# Shaping a helical minibinder against a BEN domain

The starting design is a 94-residue helical minibinder that lays its first helix across the BEN domain of human BEN domain-containing protein 6.

Target sequence: EKQFQIEKWQIARCNKSKPQKFINDLMQVLYTNEYMATHSLTGAKSSTSRDKAVKPAMNQNEVQEIIGVTKQLFPNTDDVSIRRMIGQKLNNCTKKPNLSK

Starting binder sequence: SQYYEEMLKLMELAMFFVNDLQDEVKDPGNPQHARDVEEDKQEFADELKKQGISRKDAMILFNEYVEDDPFFKKEAKELEKYFKKFLKEFYAAQ

Structure prediction before any mutation:
């Protein structure tokens, strides 16, 4: 029996119109903003980062569960695209644009 | 905090808009992409208005999202051109 399972009530809270919107909402339900800002999808070091520290990878069982529920809702969306969408959500959570407001 | 939540919403709406713009740039004959772009554009515009975001700040959001991401590298110039045209038209109508 898996330790990590995405529950139906978590899915029910998510926008299901498009895969990216669903993934963004689902990750917001599953994780804190701090967790998302401090983790990467695979743990690979980015050459464009400040190189202070390599971020730990997300748990790959959890990533596979996100992919699975996404494919149930959006059967034509492949794993590569889903992984990119997850990465884009993580990346946005690390950014702090310097807005005047 | 509320400021962070509002900024996150802006950045996500910008993400949706720019991602769908890229699909339209890559495949301009696809009416699904055109519909998606129009929907995203309207949602982003509504949020810009709601939060009172300046034209300058809206451009910072775009740059933060597109800058340093190799996924956008080939389309970045065209994406920027479209985004600037949108901002010009949106803020002129305010």
């Amino acid at each position: 029996e898996k330790q990590f399972q995405i529950e139906k009530w978590q899915i029910a809270r998510c926008n299901k119109s498009k895969p990216q919107k669903f993934i963004n909402d689902l990750m917001q339900v599953l994780y804190t903003n701090e967790y998302m800002a401090t983790h990467s999808l695979t743990g690979a070091k980015s050459s464009t980062s400040r190189d202070k520290a390599v971020k730990p990878a997300m748990n790959q069982n959890e990533v596979q569960e996100i992919i699975g529920v996404t494919k149930q809702l959006f059967p034509n969306t492949d794993d590569v695209s889903i992984r990119r969408m997850i990465g884009q959500k993580l990346n946005n959570c690390t950014k702090k644009p310097n807005l005047s407001k | 905090s509320q400021y962070y939540e509002e900024m996150l919403k802006l950045m996500e709406l910008a993400m949706f808009f720019v991602n769908d713009l890229q699909d339209e740039v890559k495949d301009p004959g696809n009416p699904q992409h055109a519909r998606d772009v129009e929907e995203d554009k309207q949602e982003f515009a509504d949020e810009l208005k709601k939060q009172g975001i300046s034209r300058k700040d809206a451009m910072i959001l775009f740059n933060e999202y597109v800058e340093d991401d190799p996924f956008f590298k080939k389309e970045a110039k065209e994406l920027e051109k479209y985004f600037k045209k949108f901002l010009k038209e949106f803020y002129a109508a305010q």

Helix 1 supplies much of the interface. Binder Y4 rests against target N33, binder E12 forms a salt bridge with target K89, and binder M11, M15 and F16 cover a largely polar surface that includes target Q20, N24, Q88 and N92. Acidic binder residues pair with target K18 and K21. Helix 3 meets the target's tail, a loop running from K95 to K101, and binder F71 on helix 4 leans on target R84.

All structures and outcomes here come from computation, and none has been measured. Each variant is compared with the parent, meaning the best design so far.

## Helix 1 and the central polar surface

For the variant with M to N at position 11, predicted affinity holds steady. Methionine lies against target N92, K95 and P97, whereas the shorter asparagine only grazes N92 and K95. New contacts elsewhere, including binder L8 against target N92, may offset the loss. The parent keeps methionine.

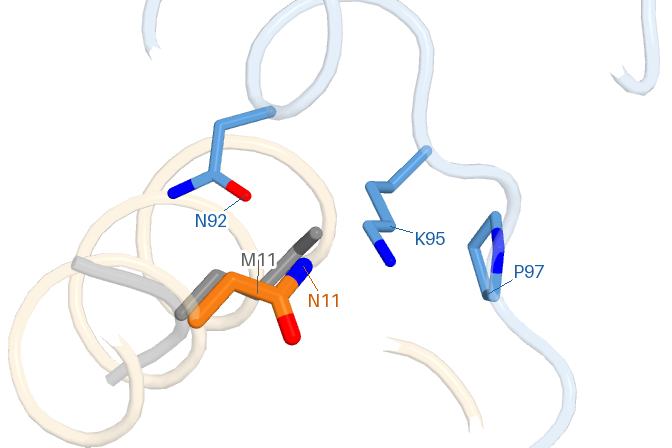
M to N at position 11, with the old side chain in gray, the new one in orange and target N92, K95 and P97 in blue. Throughout, dashed lines are the polar contacts of just the one model drawn; the description keeps to bonds found in a majority of the models.

With Y to L at position 4, the computed strength of binding shrinks sharply. Tyrosine sits against target N33, but leucine finds no stable partner and the binder adopts a different pose. The broad ring and polar hydroxyl may help seat this end of the helix, and tyrosine stays.

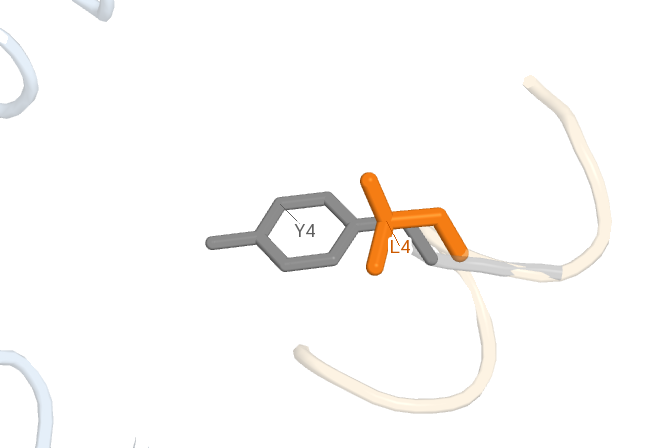
Y to L at position 4, with the old binder overlaid on the new pose and no target residue near enough to draw.

Carrying E to L at position 5, the binder is predicted to be severely impaired relative to the parent. The glutamate has no lasting target contact, yet without it the binder cannot be placed reliably. The contacts do not explain this result, and the substitution is dropped.

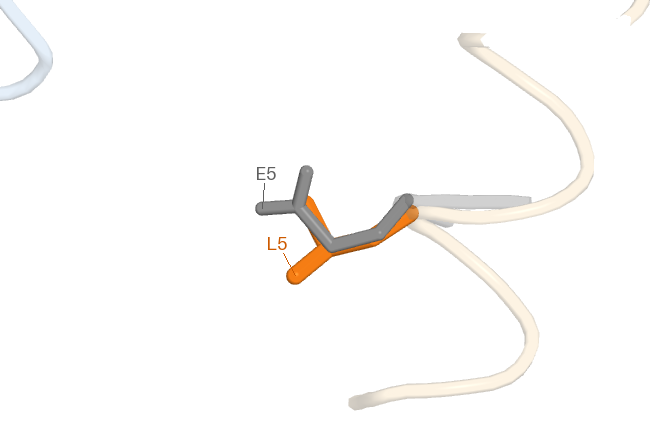
E to L at position 5, with the old binder overlaid on the new pose and no target residue within drawing range.

For M to T at position 15, the prediction is slightly improved binding. Methionine spreads over target Q20, Q88 and N92. Threonine still touches Q88 and hydrogen bonds to N92, a plausible fit for a small hydroxyl among amides. Binder L8 also settles against target N92 and C93, although binder D20 loses its salt bridge to target K18. This variant becomes the parent.

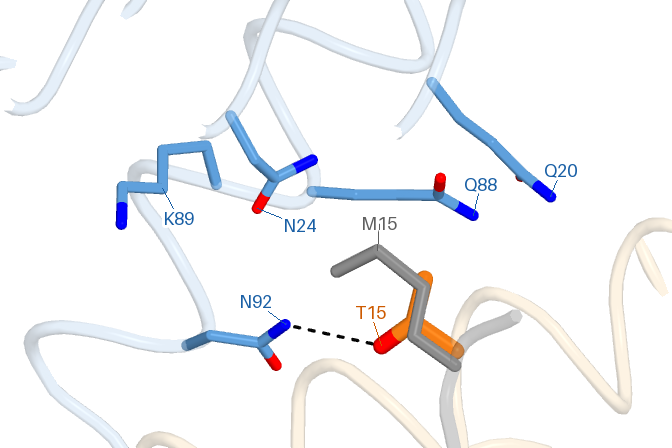
M to T at position 15, beside target Q20, N24, Q88, K89 and N92.

Under M to K at position 11, T to M at position 15 and Y to R at position 82, modelled affinity holds steady. Lysine keeps methionine's contacts with target N92 and P97 and adds hydrogen bonds to the backbone of N92 and K95. Position 15 gives up its hydrogen bond to target N92, while position 82, on helix 4, has no persistent target contact in either form. Gains and losses may cancel, and the parent is retained.

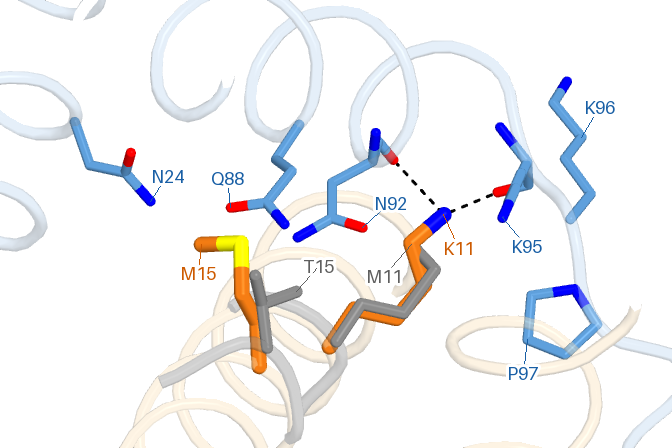
M to K at position 11 and T to M at position 15, with target N24, Q88, N92, K95, K96 and P97.

Incorporating F to Y at position 16 is expected to reduce affinity slightly. Both rings lie across target Q20, K21 and N24, and tyrosine adds a hydrogen bond to N24. Elsewhere, binder M7 leaves target P97 and binder M11 leaves target N92, so the new bond may come at a cost along the helix. The parent is unchanged.

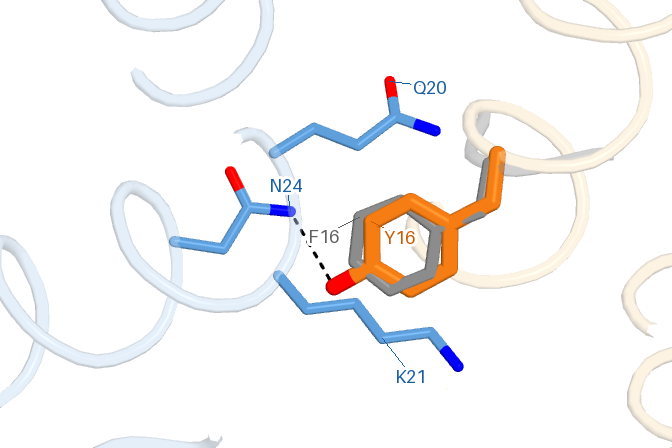
F to Y at position 16, against target Q20, K21 and N24.

## The target's tail and the flanking helices

For the variant with D to E at position 57, predicted affinity declines. From helix 3, aspartate touches target L99 and S100 and hydrogen bonds to both the backbone and side chain of S100. Glutamate retains only the L99 contact. Since the charge is the same, its extra methylene probably carries the carboxylate out of position. Aspartate stays.

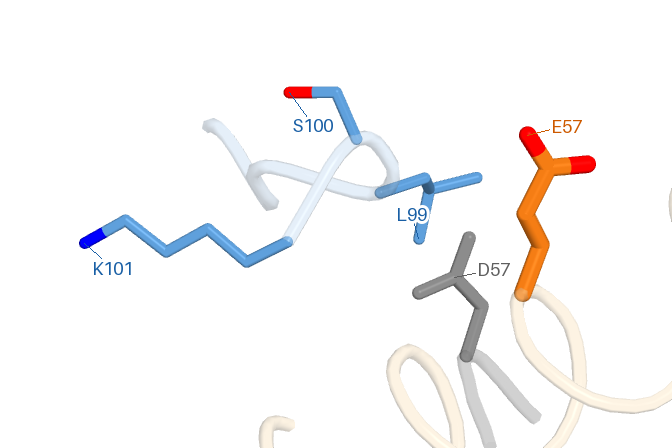
D to E at position 57, beside target L99, S100 and K101.

With E to W at position 6, D to W at position 36 and L to K at position 61, the computed strength of binding shrinks drastically. In the parent, binder E6 and D36 form salt bridges with target K101 and K18 respectively, and binder L61 touches target P97. The variant has no dependable pose and is discarded. Removing acids beside lysines and putting a charge beside proline could both hurt, but no single substitution can be blamed.

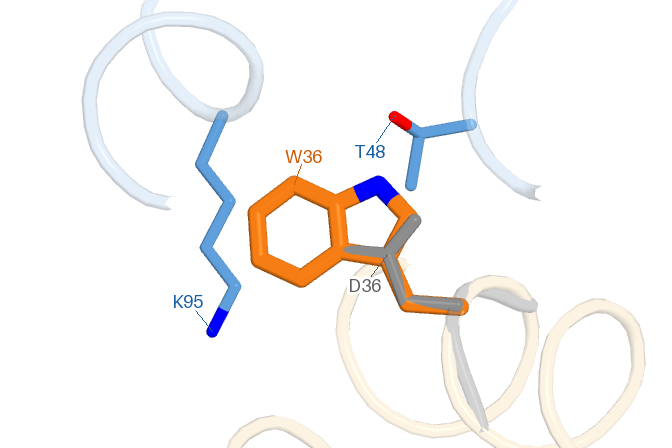
D to W at position 36, with the old binder overlaid on the new pose and target T48 and K95 drawn.

## The middle of helix 1

Carrying M to R at position 11, the binder is essentially unchanged in predicted binding. Arginine trades contacts with target N92 and P97 for contact with K95 and hydrogen bonds to the backbone of K95 and K96. Binder T15 meanwhile separates from target Q88, one of the losses that may balance those bonds. Arginine is not adopted.

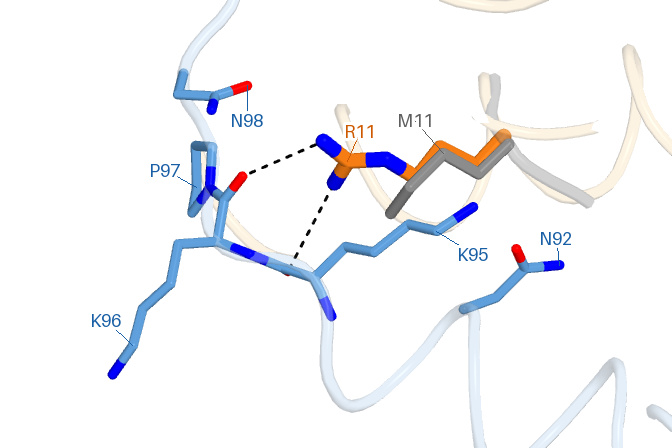
M to R at position 11, with target N92, K95, K96, P97 and N98.

For M to K at position 11, T to M at position 15 and F to Y at position 16 together, the computed verdict is improved binding. Lysine rests on target N92 without methionine's P97 contact. Position 15 exchanges its hydrogen bond to target N92 for contact with Q20, and tyrosine adds a hydrogen bond to target N24. Binder D20 and D40 gain salt bridges to target K18 and K21, while binder N19 loses hydrogen bonds.

All three substitutions enter the parent. Tyrosine alone is slightly unfavorable, and the other two bring no gain alongside arginine at position 82, so their value seems to depend on the combination.

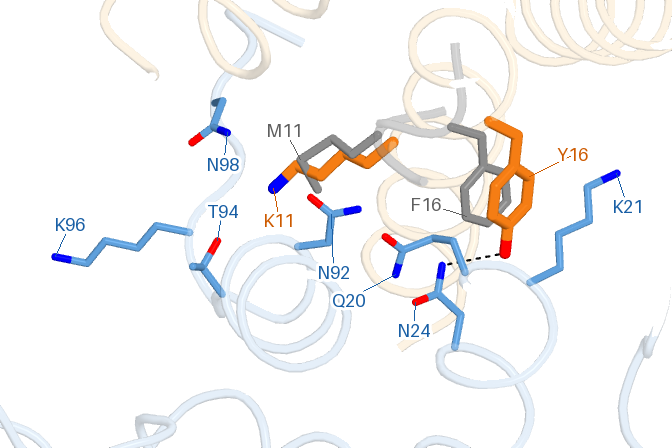
M to K at position 11 and F to Y at position 16, with target residues including Q20, K21, N24 and N92.

## Helix 4 and the face of helix 1

Under F to E at position 71, predicted affinity holds steady. Glutamate lies against target R84 as phenylalanine does, suggesting that an acid can stand in for a ring beside this arginine, although no salt bridge between them appears. The parent keeps phenylalanine.

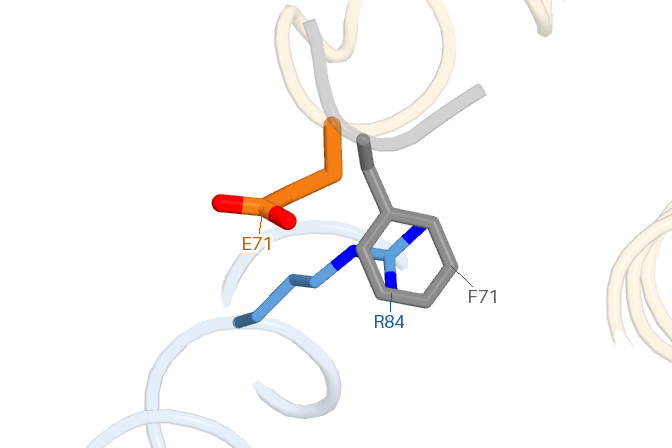
F to E at position 71, next to target R84.

Incorporating Y to L at position 4, K to Q at position 11 and E to L at position 64 is expected to reduce affinity greatly. In the parent, binder Y4 nestles among target N33, C93 and K95 and hydrogen bonds to the C93 backbone. Binder K11 touches target N92, and binder E64 just brushes target N98. No convincing pose emerges for the variant, which is dropped. Leucine at position 4 is a suspect given its earlier result, but the effects are not separated here.

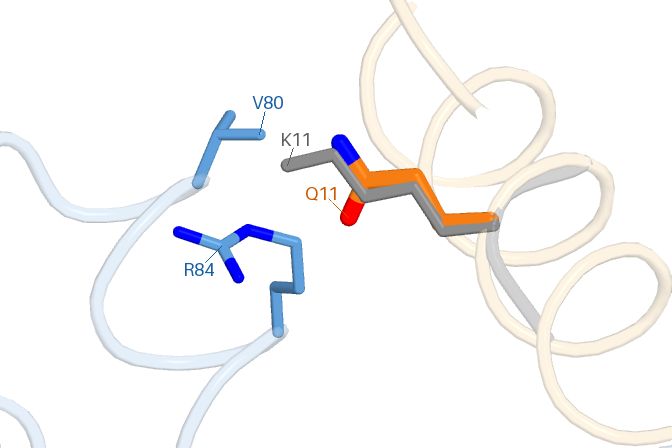
K to Q at position 11, with the old binder overlaid on the new pose and target V80 and R84 drawn.

For the variant with K to M at position 11, modelled affinity declines. Methionine actually touches more of the target, reaching K95 and P97 as well as N92. However, binder Y4 loses its hydrogen bond to target C93, and binder L8 leaves target N92. Lysine stays, and this reversal isolates its contribution in this parent, perhaps through better seating of the start of the helix.

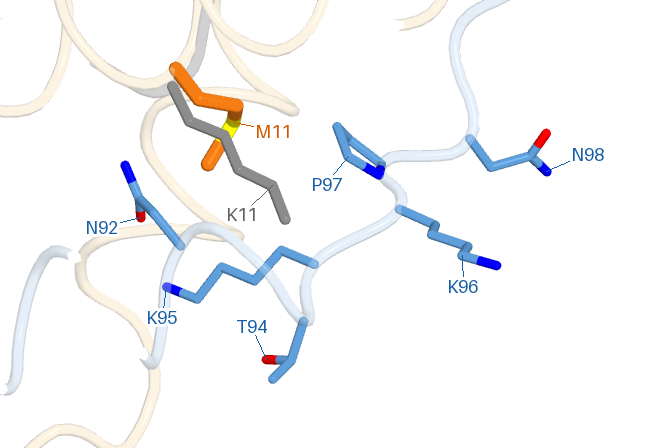
K to M at position 11, with target residues including N92, K95 and P97.

With F to Q at position 71, the predicted strength of binding shrinks steeply. Glutamine fails to keep the contact with target R84, and far away binder Y4 loses its contact with target N33 and its bond to C93. Because glutamate is tolerated here, the problem is more likely lost contact with the arginine than the missing ring itself. Phenylalanine remains.

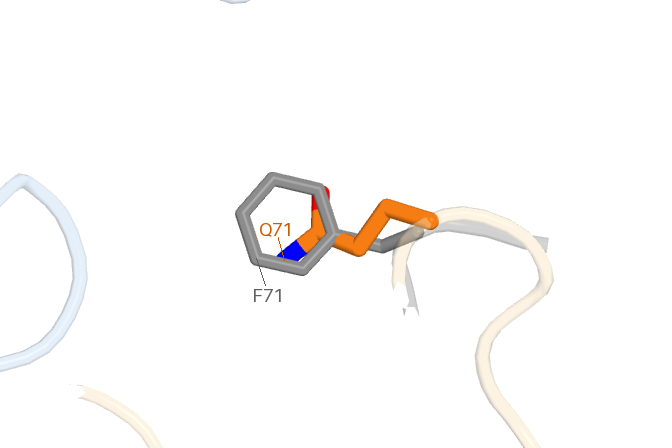
F to Q at position 71, with the old binder overlaid on the new pose and no target residue close enough to show.

## Around target N24 and N92

Carrying Y to N at position 16, the binder is heavily impaired in computed binding. Tyrosine spans target Q20, K21 and N24 and hydrogen bonds to N24, while asparagine reaches only K21. Binder M15 also loses target Q88. Polar as this patch is, it appears to favor a broad ring that can lie across its side chains, as both phenylalanine and tyrosine do. The parent keeps tyrosine.

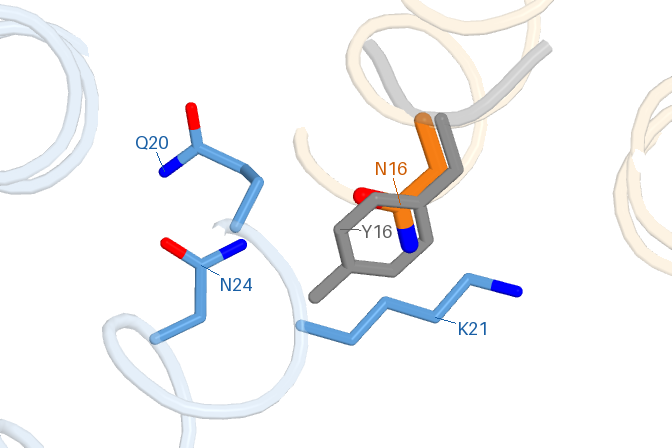
Y to N at position 16, facing target Q20, K21 and N24.

For E to D at position 12, the prediction is stronger binding than the parent's. Aspartate preserves the salt bridge with target K89 and exchanges contact with N24 for a hydrogen bond to N92. Binder D23 gains a salt bridge to target K18, while binder D69 loses one to target R84. The shorter side chain seems to hold its charge where it can serve both K89 and N92, and the substitution is carried forward.

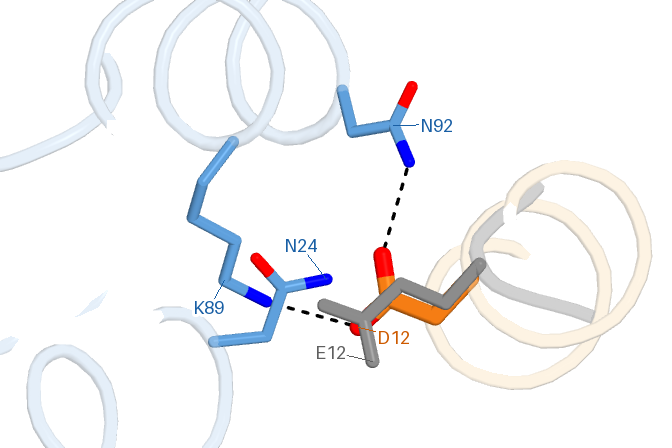
E to D at position 12, among target N24, K89 and N92.

Under K to N at position 11, expected affinity goes down. In this parent, lysine hydrogen bonds to the backbone of both target N92 and K95. Asparagine still bonds with N92 but loses K95, probably for lack of reach, and binder L8 also parts from target N92. Lysine is retained.

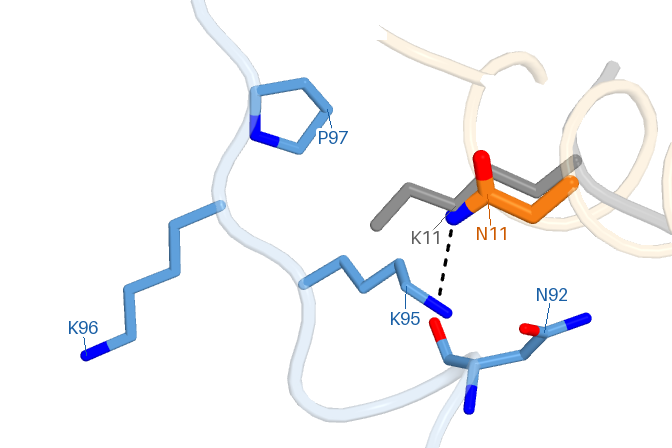
K to N at position 11, with target N92, K95, K96 and P97.

## The whole interface

The best design overall carries M to K at position 11, E to D at position 12 and F to Y at position 16, with position 15 back at its original methionine. It is predicted to bind far better than the starting design, and its interface is modelled with confidence.

Final binder sequence: SQYYEEMLKLKDLAMYFVNDLQDEVKDPGNPQHARDVEEDKQEFADELKKQGISRKDAMILFNEYVEDDPFFKKEAKELEKYFKKFLKEFYAAQ

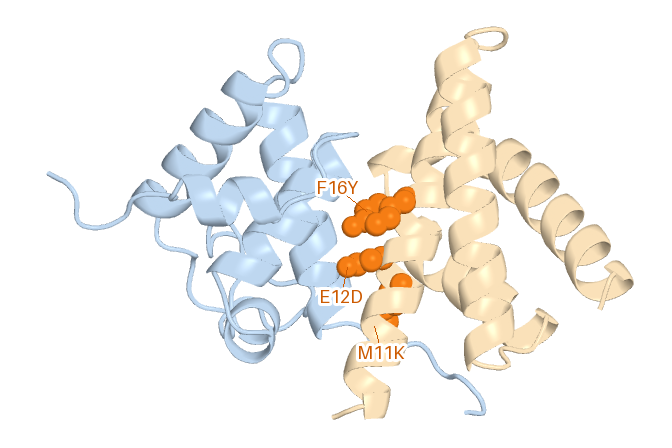
The final complex, with the target in pale blue, the binder in pale orange and side chains that differ from the start as orange spheres.

The predictions favor a binder whose first helix carries the interface, with tyrosine at position 4 beside target N33 and C93, and an aromatic ring at position 16 across target Q20, K21 and N24. Between them, they favor a short acid at position 12 for target K89 and N92, and lysine at position 11 to reach the target backbone at N92 and K95. Tyrosine at position 16 fares best together with that lysine and with methionine at position 15.

Around this core, the favored design places acids opposite target K18, K21 and K101, aspartate at position 57 for target S100, and a side chain at position 71 that stays against target R84, where phenylalanine and glutamate both serve.

The predictions argue against leucine at positions 4 or 5, asparagine at position 16, glutamine at position 71, and replacing the lysine at position 11 with methionine or asparagine. They also distinguish between side chains of the same charge: at both positions 12 and 57, modelled binding is better with aspartate than with the longer glutamate.